Client: Which surface does this nanobody cover? The target is a bacterial DUF2442 domain-containing protein.

Target sequence: MTRVSSPSPVFVKALENYRLFLRFDNQEERIFDVTPYLKDTFFASLANPVIFNTVKTNGLTVEWMGNIDICPDELYENSKPL

Starting nanobody: QVQLVESGGGLVRPGGSLRLSCAASGSTYTIALFGWYRQAPGKQRELVARINIVDTTKYADSVKGRFTISRDNAKNAVYLQMNSLKPEDTAVYYCNAVIVTRVKDNYWGQGTQVTVSS

This is the structural model for those sequences.
């Protein structure tokens, strides 16, 4: 069985309305909406713009201050291509 | 309701210049991707240039070095500076805007005619 891993983000920018602009290592550019995650206690602090704007790539996915990250497959599969 | 209004087309001699403008109204979201497309009579619409929200650009090979796309995010506007125009650049030029929220929406302008002729 061969597993194909999701592309990894190489660039992230926080946008208005809890969206992220992402560029992946396969050259795709996508928008990810974080809003559905804010109701989960693990992600709830991201509702604070100061925390939300700390987003950065880490070579596998995106992460925020407080060791908050999103599963790499979820980041890619639930983002929308430009 | 998003509307795109193009301007700046016209008649120009070969070697001349034109600047196209397109403004998006009715959106509270920053446009994720702006594009300029063109269509000559009897031909398929083709990409001329596009620019994303972080100013990364792409150009058709036929216009590289002659055309420059730019955007103003505060005005939700996109521009196409066309230099060294040739008769083969004659076409209707269309502005395209892509907004991505929970869904992806494409918007198109009505088009502006560019004619390059002696």
């Amino acid at each position: 069985m061969t597993r194909v891993s999701s592309p990894s983000p190489v660039f992230v920018k926080a946008l208005e309305n809890y969206r992220l602009f992402l560029r992946f290592d396969n050259q795709e550019e996508r928008i990810f909406d974080v809003t559905p995650y804010l109701k989960d206690t693990f992600f709830a602090s991201l509702a604070n713009p100061v925390i939300f704007n700390t987003v950065k790539t880490n070579g596998l996915t995106v992460e925020w201050m407080g060791n908050i990250d999103i599963c790499p497959d979820e980041l890619y599969e639930n983002s929308k291509p430009l | 309701q998003v509307q795109l209004v193009e301007s700046g087309g016209g008649l120009v001699r070969p070697g001349g210049s034109l600047r196209l403008s397109c403004a998006a109204s009715g959106s509270t979201y920053t446009i994720a991707l702006f594009g300029w497309y063109r269509q000559a009579p009897g031909k398929q619409r083709e990409l001329v240039a596009r620019i994303n929200i972080v100013d990364t650009t792409k150009y058709a090979d036929s216009v590289k070095g002659r055309f420059t796309i730019s955007r103003d995010n505060a005005k939700n506007a996109v521009y196409l500076q066309m230099n060294s125009l040739k008769p083969e650049d004659t076409a209707v030029y269309y502005c395209n805007a892509v907004i991505v929220t929970r869904v992806k929406d494409n918007y198109w302008g009505q088009g502006t005619q560019v004619t390059v002729s002696s």

Consultant: It covers a face of beta strands and the adjoining loops, where the target's hydrophobic F11, L15, F21 and I31 lie among charged residues such as E16, R19 and E29. All structures and binding outcomes here are computed, with no experiment behind them. Numbering runs sequentially along each chain, not by an antibody scheme.

Client: What does N52D/I53Y/K104W do to the binder?

Consultant: In CDR2, N52 hydrogen-bonds to target E29, and I53 rests against target L15 and F21. In CDR3, K104 bonds to the backbone of target P81 and L82. Predicted binding is far weaker, and no reliable pose emerges. Aspartate may repel E29, or the aromatic rings may be too bulky, but the effects cannot be separated.

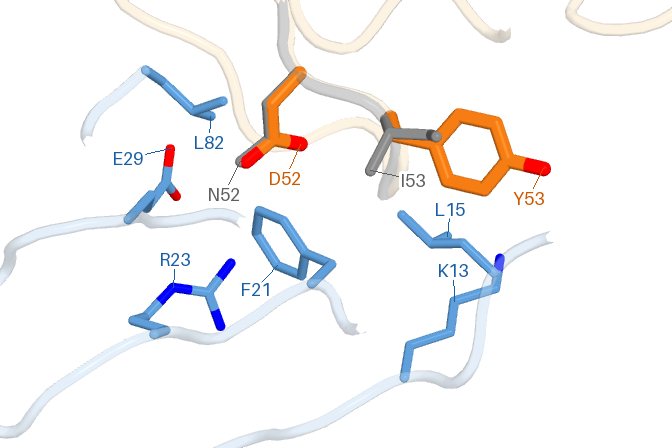
I53Y and N52D laid onto the earlier pose near target L15, F21 and E29, with old side chains gray, new ones orange and target residues blue. In every panel, a dashed line is a polar contact in that particular model; the text follows the consensus of the predictions, so the two can differ.

Client: And Y29Q, in CDR1?

Consultant: The tyrosine lies against target N17 and R19. Predicted affinity is essentially unchanged. Glutamine still touches R19, suggesting that the ring is dispensable. The starting nanobody remains the best design so far.

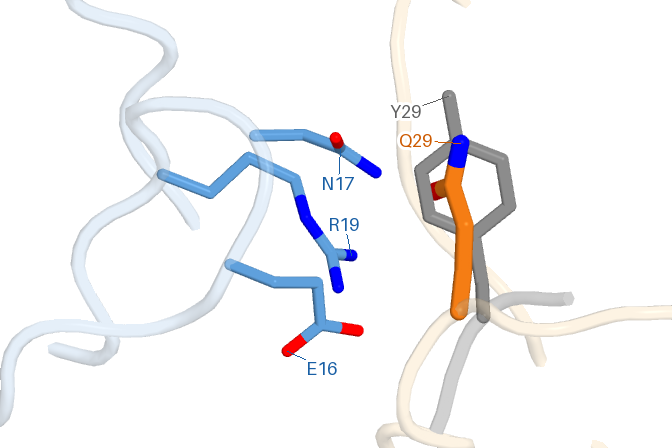
Y29Q beside target E16, N17 and R19.

Client: What about its neighbor, with T30K?

Consultant: T30 makes a backbone hydrogen bond to target E16. This variant is expected to be a much weaker binder, and it has no dependable placement. Lysine might seem a good partner for glutamate, but perhaps this spot needs a short side chain.

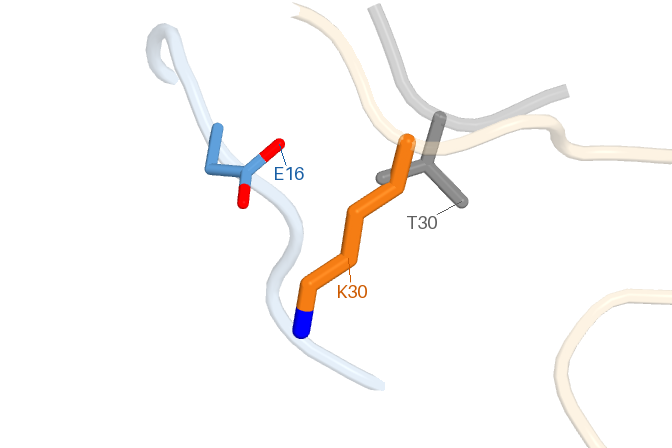
T30K beside target E16.

Client: How does Y29R/T30I/V54G fare?

Consultant: Binder Y29 and T30 meet target E16, N17 and R19, while V54 in CDR2 sits on target F11 and F21. The variant is far inferior by the score. Without a trustworthy pose, I can only suggest that glycine gives up hydrophobic contact or that arginine repels R19.

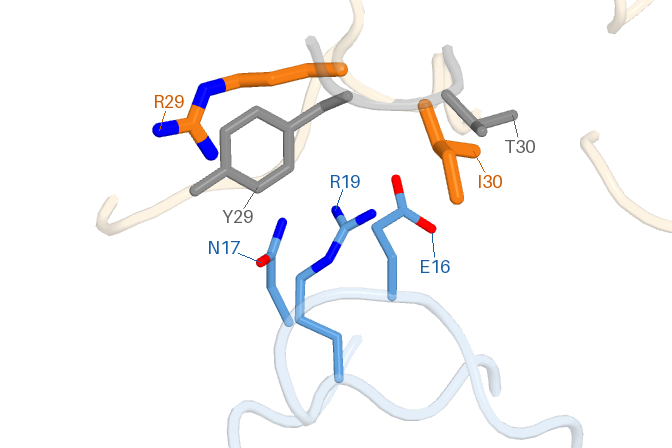
Y29R and T30I laid onto the earlier pose near target E16, N17 and R19.

Client: And Y29E/N52E/V100L?

Consultant: Binder Y29 touches target N17 and R19, and N52 bonds to target E29. V100, in CDR3, makes a backbone hydrogen bond to target R19 and nestles against I31 and K80. Predicted affinity is much lower, with no settled pose. An acid facing target E29 is again a suspect, though the other replacements may contribute.

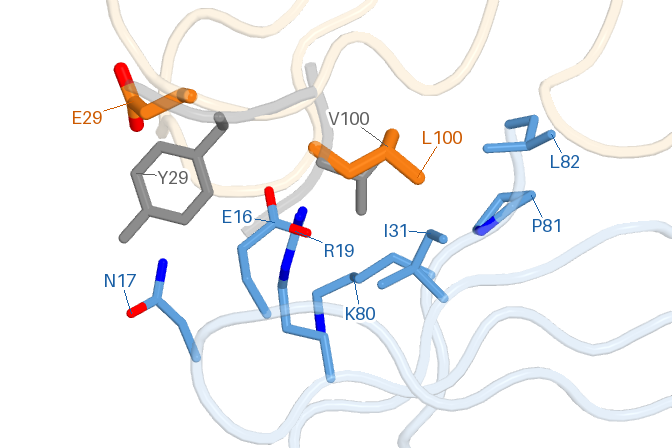
V100L and Y29E laid onto the earlier pose near target N17, R19, I31 and K80.

Client: What happens with V54N alone?

Consultant: The valine contacts the rings of target F11 and F21. Replacing it is predicted to impair binding severely, leaving no credible pose. Asparagine is similar in size but polar, so this aromatic patch probably needs a nonpolar partner.

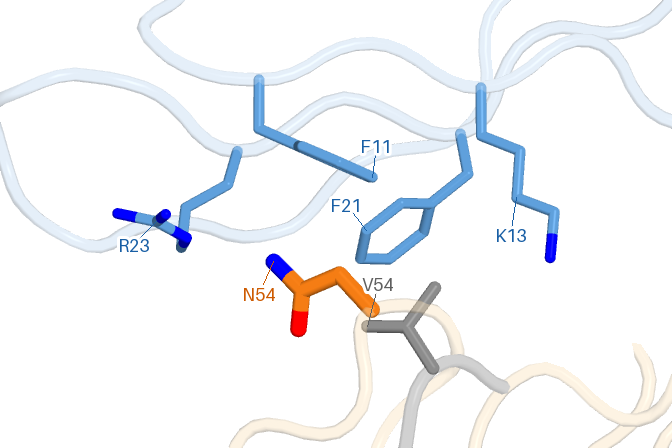
V54N near target F11, K13, F21 and R23.

Client: And A32S, in CDR1?

Consultant: The alanine only grazes target L82. Predicted binding hardly moves. Serine brushes target R19 and L82, apparently adding nothing useful, so the starting design stays.

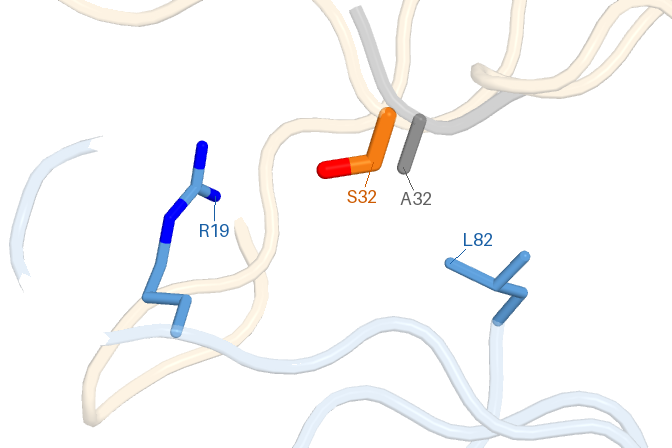
A32S near target R19 and L82.

Client: What does T56W do?

Consultant: This CDR2 threonine has only faint contact with target R23 and E29. Predicted binding is stronger, making this the best design so far. Tryptophan lies against target F11, F21 and R23, and binder R50 gains a salt bridge to target E29. The broad ring likely covers aromatic surface that threonine cannot reach. T56W is carried forward.

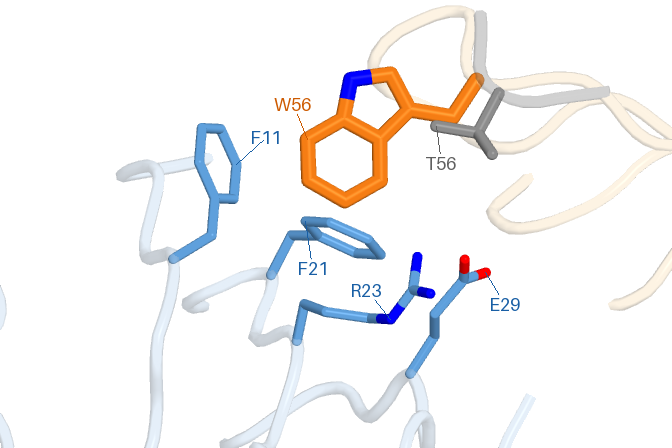
T56W among target F11, F21, R23 and E29.

Client: On that background, what about A32G?

Consultant: A32 now rests against target I31. With glycine, predicted affinity is far lower and the placement is uncertain. Removing the side chain may cost that contact or make CDR1 too flexible.

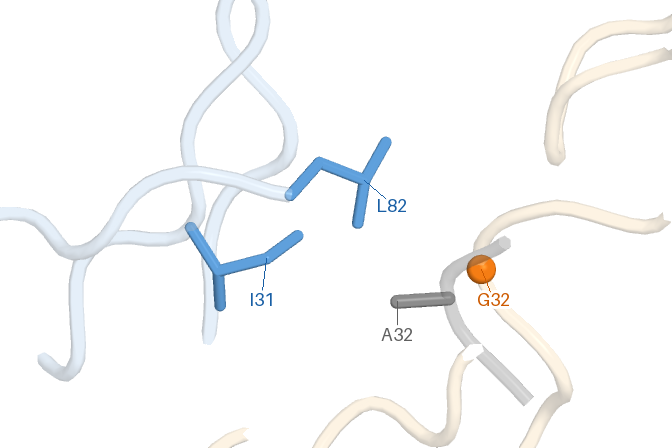
A32G near target I31 and L82.

Client: And R50D/N52A/W56R, all in CDR2?

Consultant: R50 and N52 both engage target E29, N52 also touches F21, and W56 covers target F11, F21 and R23. The combination is predicted to impair binding greatly, and gives no reliable pose. Plausibly, E29 loses its partners and faces an acid, while the new arginine meets the like charge of R23.

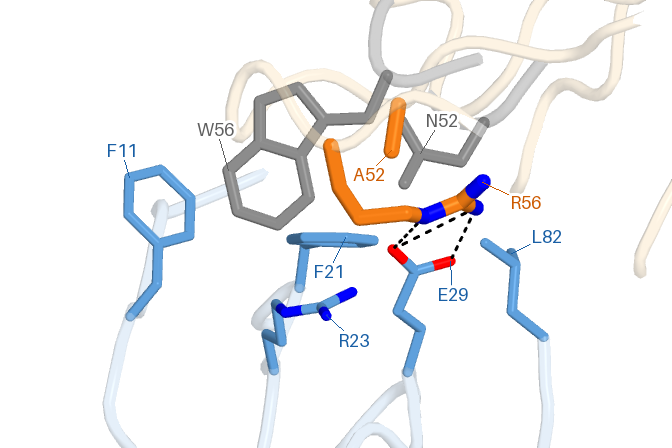
W56R and N52A near target F11, F21, R23 and E29.

Client: How about A32D?

Consultant: Again this replaces the alanine lying on target I31. Predicted affinity is much higher. Aspartate forms a salt bridge with target R19, a charge pairing that alanine, serine and glycine cannot offer. That seems to outweigh the loss of hydrogen bonds from binder T30 to target E16 and from binder K104 to the backbone of target L82, though T30 keeps its backbone bond. The best design so far now carries A32D/T56W.

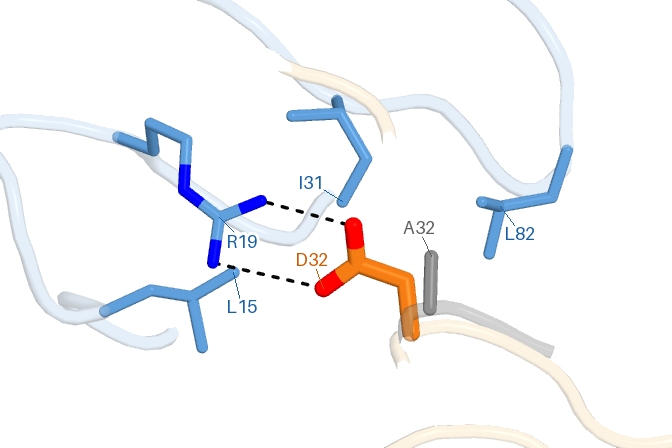
A32D among target L15, R19, I31 and L82.

Client: What does R102K do in CDR3?

Consultant: R102 makes a backbone hydrogen bond to target K80. By the score, the variant is about level, and it is not kept. Lysine preserves both the bond and the positive charge, which may be why.

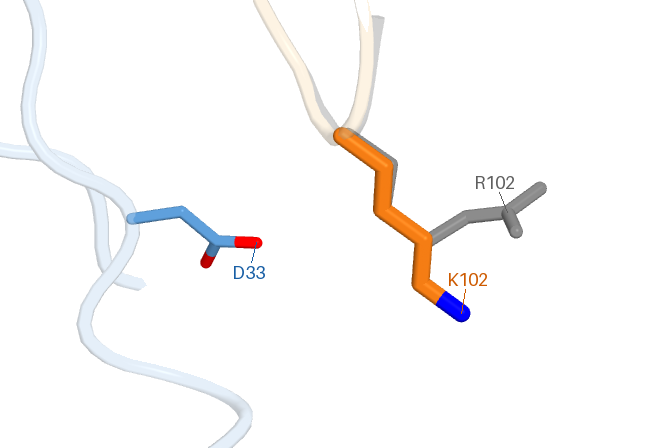
R102K near target D33.

Client: And K104T?

Consultant: K104 still bonds to the backbone of target P81. Predicted binding is about the same. Threonine merely skims target K80 and P81, so that bond appears to matter little. The lysine stays.

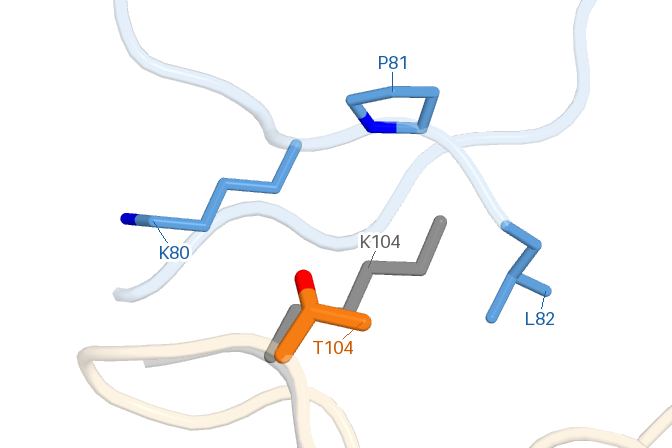
K104T near target K80, P81 and L82.

Client: What about Y29L/T30S/R102K?

Consultant: Y29 now touches target N17, while T30 and R102 make backbone hydrogen bonds to target E16 and K80. There is no appreciable change in predicted affinity, so nothing is carried forward. Leucine leans on E16, and both backbone bonds persist. Serine, small and hydroxyl-bearing, seems a fair stand-in for threonine.

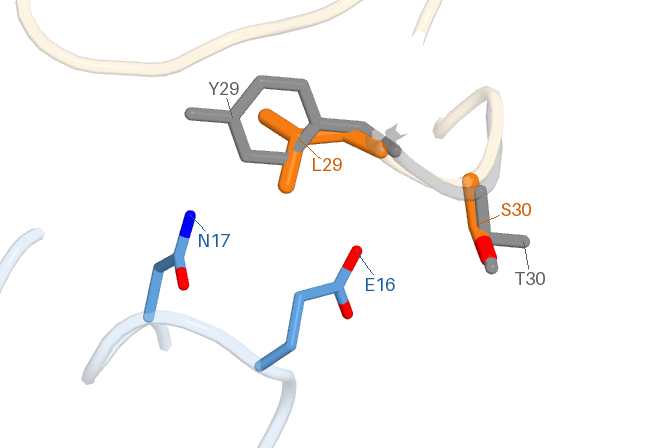
Y29L and T30S beside target E16 and N17.

Client: And W56T/K104I/N106E?

Consultant: W56 covers target F11, F21 and R23, K104 bonds to target P81, and N106 in CDR3 has no lasting target contact. This is expected to be a weaker binder. Threonine scarcely reaches target R23 and E29, isoleucine touches K80, and glutamate finds no steady partner. Losing the tryptophan is the likeliest cause, given its earlier effect alone.

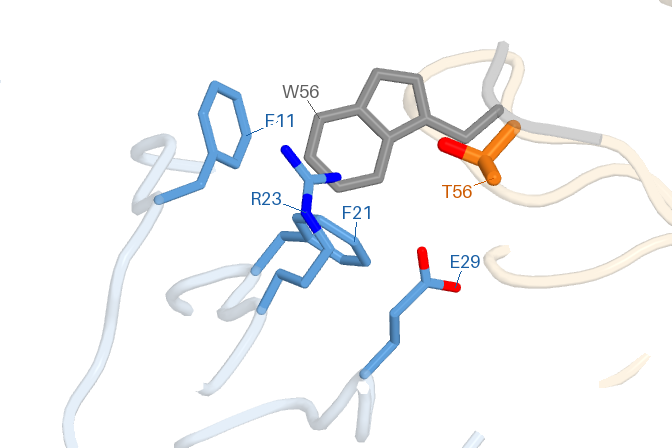
W56T among target F11, F21, R23 and E29.

Client: How does D32T/R50T/N52R fare?

Consultant: D32 pairs with target R19, R50 and N52 engage target E29, and N52 also touches F21. Predicted binding is far weaker, with no convincing pose. Threonines cannot maintain either salt bridge, and arginine may crowd the space beside F21, but no single replacement can be blamed.

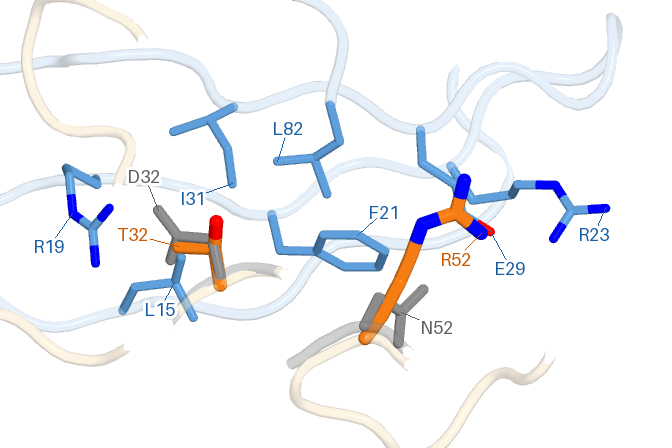
D32T and N52R laid onto the earlier pose near target R19, F21, E29 and I31.

Client: And Y29L/D55G/R102K?

Consultant: Y29 touches target N17, D55 in CDR2 has no steady target contact, and R102 makes its backbone bond to target K80. The variant is superior by the score, and all three replacements are kept. Leucine contacts target E16 and N17, while lysine retains the backbone bond and adds a salt bridge to target D33. Glycine gains no steady contact.

Y29L and R102K make no difference when combined with T30S, so D55G may help, perhaps by easing the CDR2 turn. However, no variant isolates it, and its contacts offer no explanation.

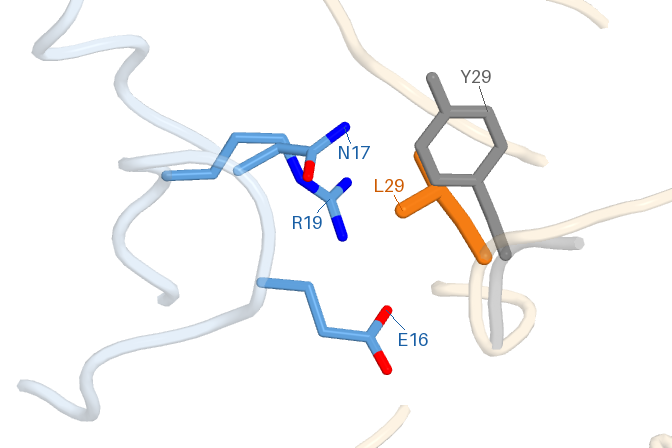
Y29L beside target E16, N17 and R19.

Client: Which design is best overall?

Consultant: The one carrying Y29L/A32D/D55G/T56W/R102K. Its predicted binding is far stronger than the starting nanobody's, and its interface is modelled with confidence.

Final sequence: QVQLVESGGGLVRPGGSLRLSCAASGSTLTIDLFGWYRQAPGKQRELVARINIVGWTKYADSVKGRFTISRDNAKNAVYLQMNSLKPEDTAVYYCNAVIVTKVKDNYWGQGTQVTVSS

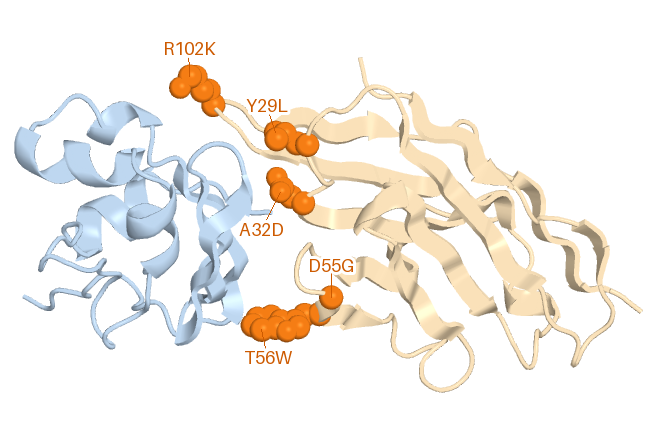
The whole final complex, with the target pale blue, the binder pale orange and side chains that differ from the start as orange spheres.

Client: So what does this target want from a binder?

Consultant: The predictions favor hydrophobic cover over target F11, L15 and F21, supplied by binder I53, V54 and a large aromatic at 56. They also favor matched charges around that patch: aspartate at binder 32 for target R19, and binder R50 with the neutral N52 for target E29. Single replacements support the choices at 32, 54 and 56, while the evidence for 50, 52 and 53 comes from contacts and combined changes.

Binder T30, V100 and K102 add backbone hydrogen bonds, with a small hydroxyl side chain apparently suiting position 30. Binder positions 29 and 104 are more forgiving, and 102 accepts arginine or lysine. The predictions argue against lysine at 30, glycine at 32 and a polar residue like asparagine at 54, and, less directly, against shrinking 56 or placing an acid opposite target E29.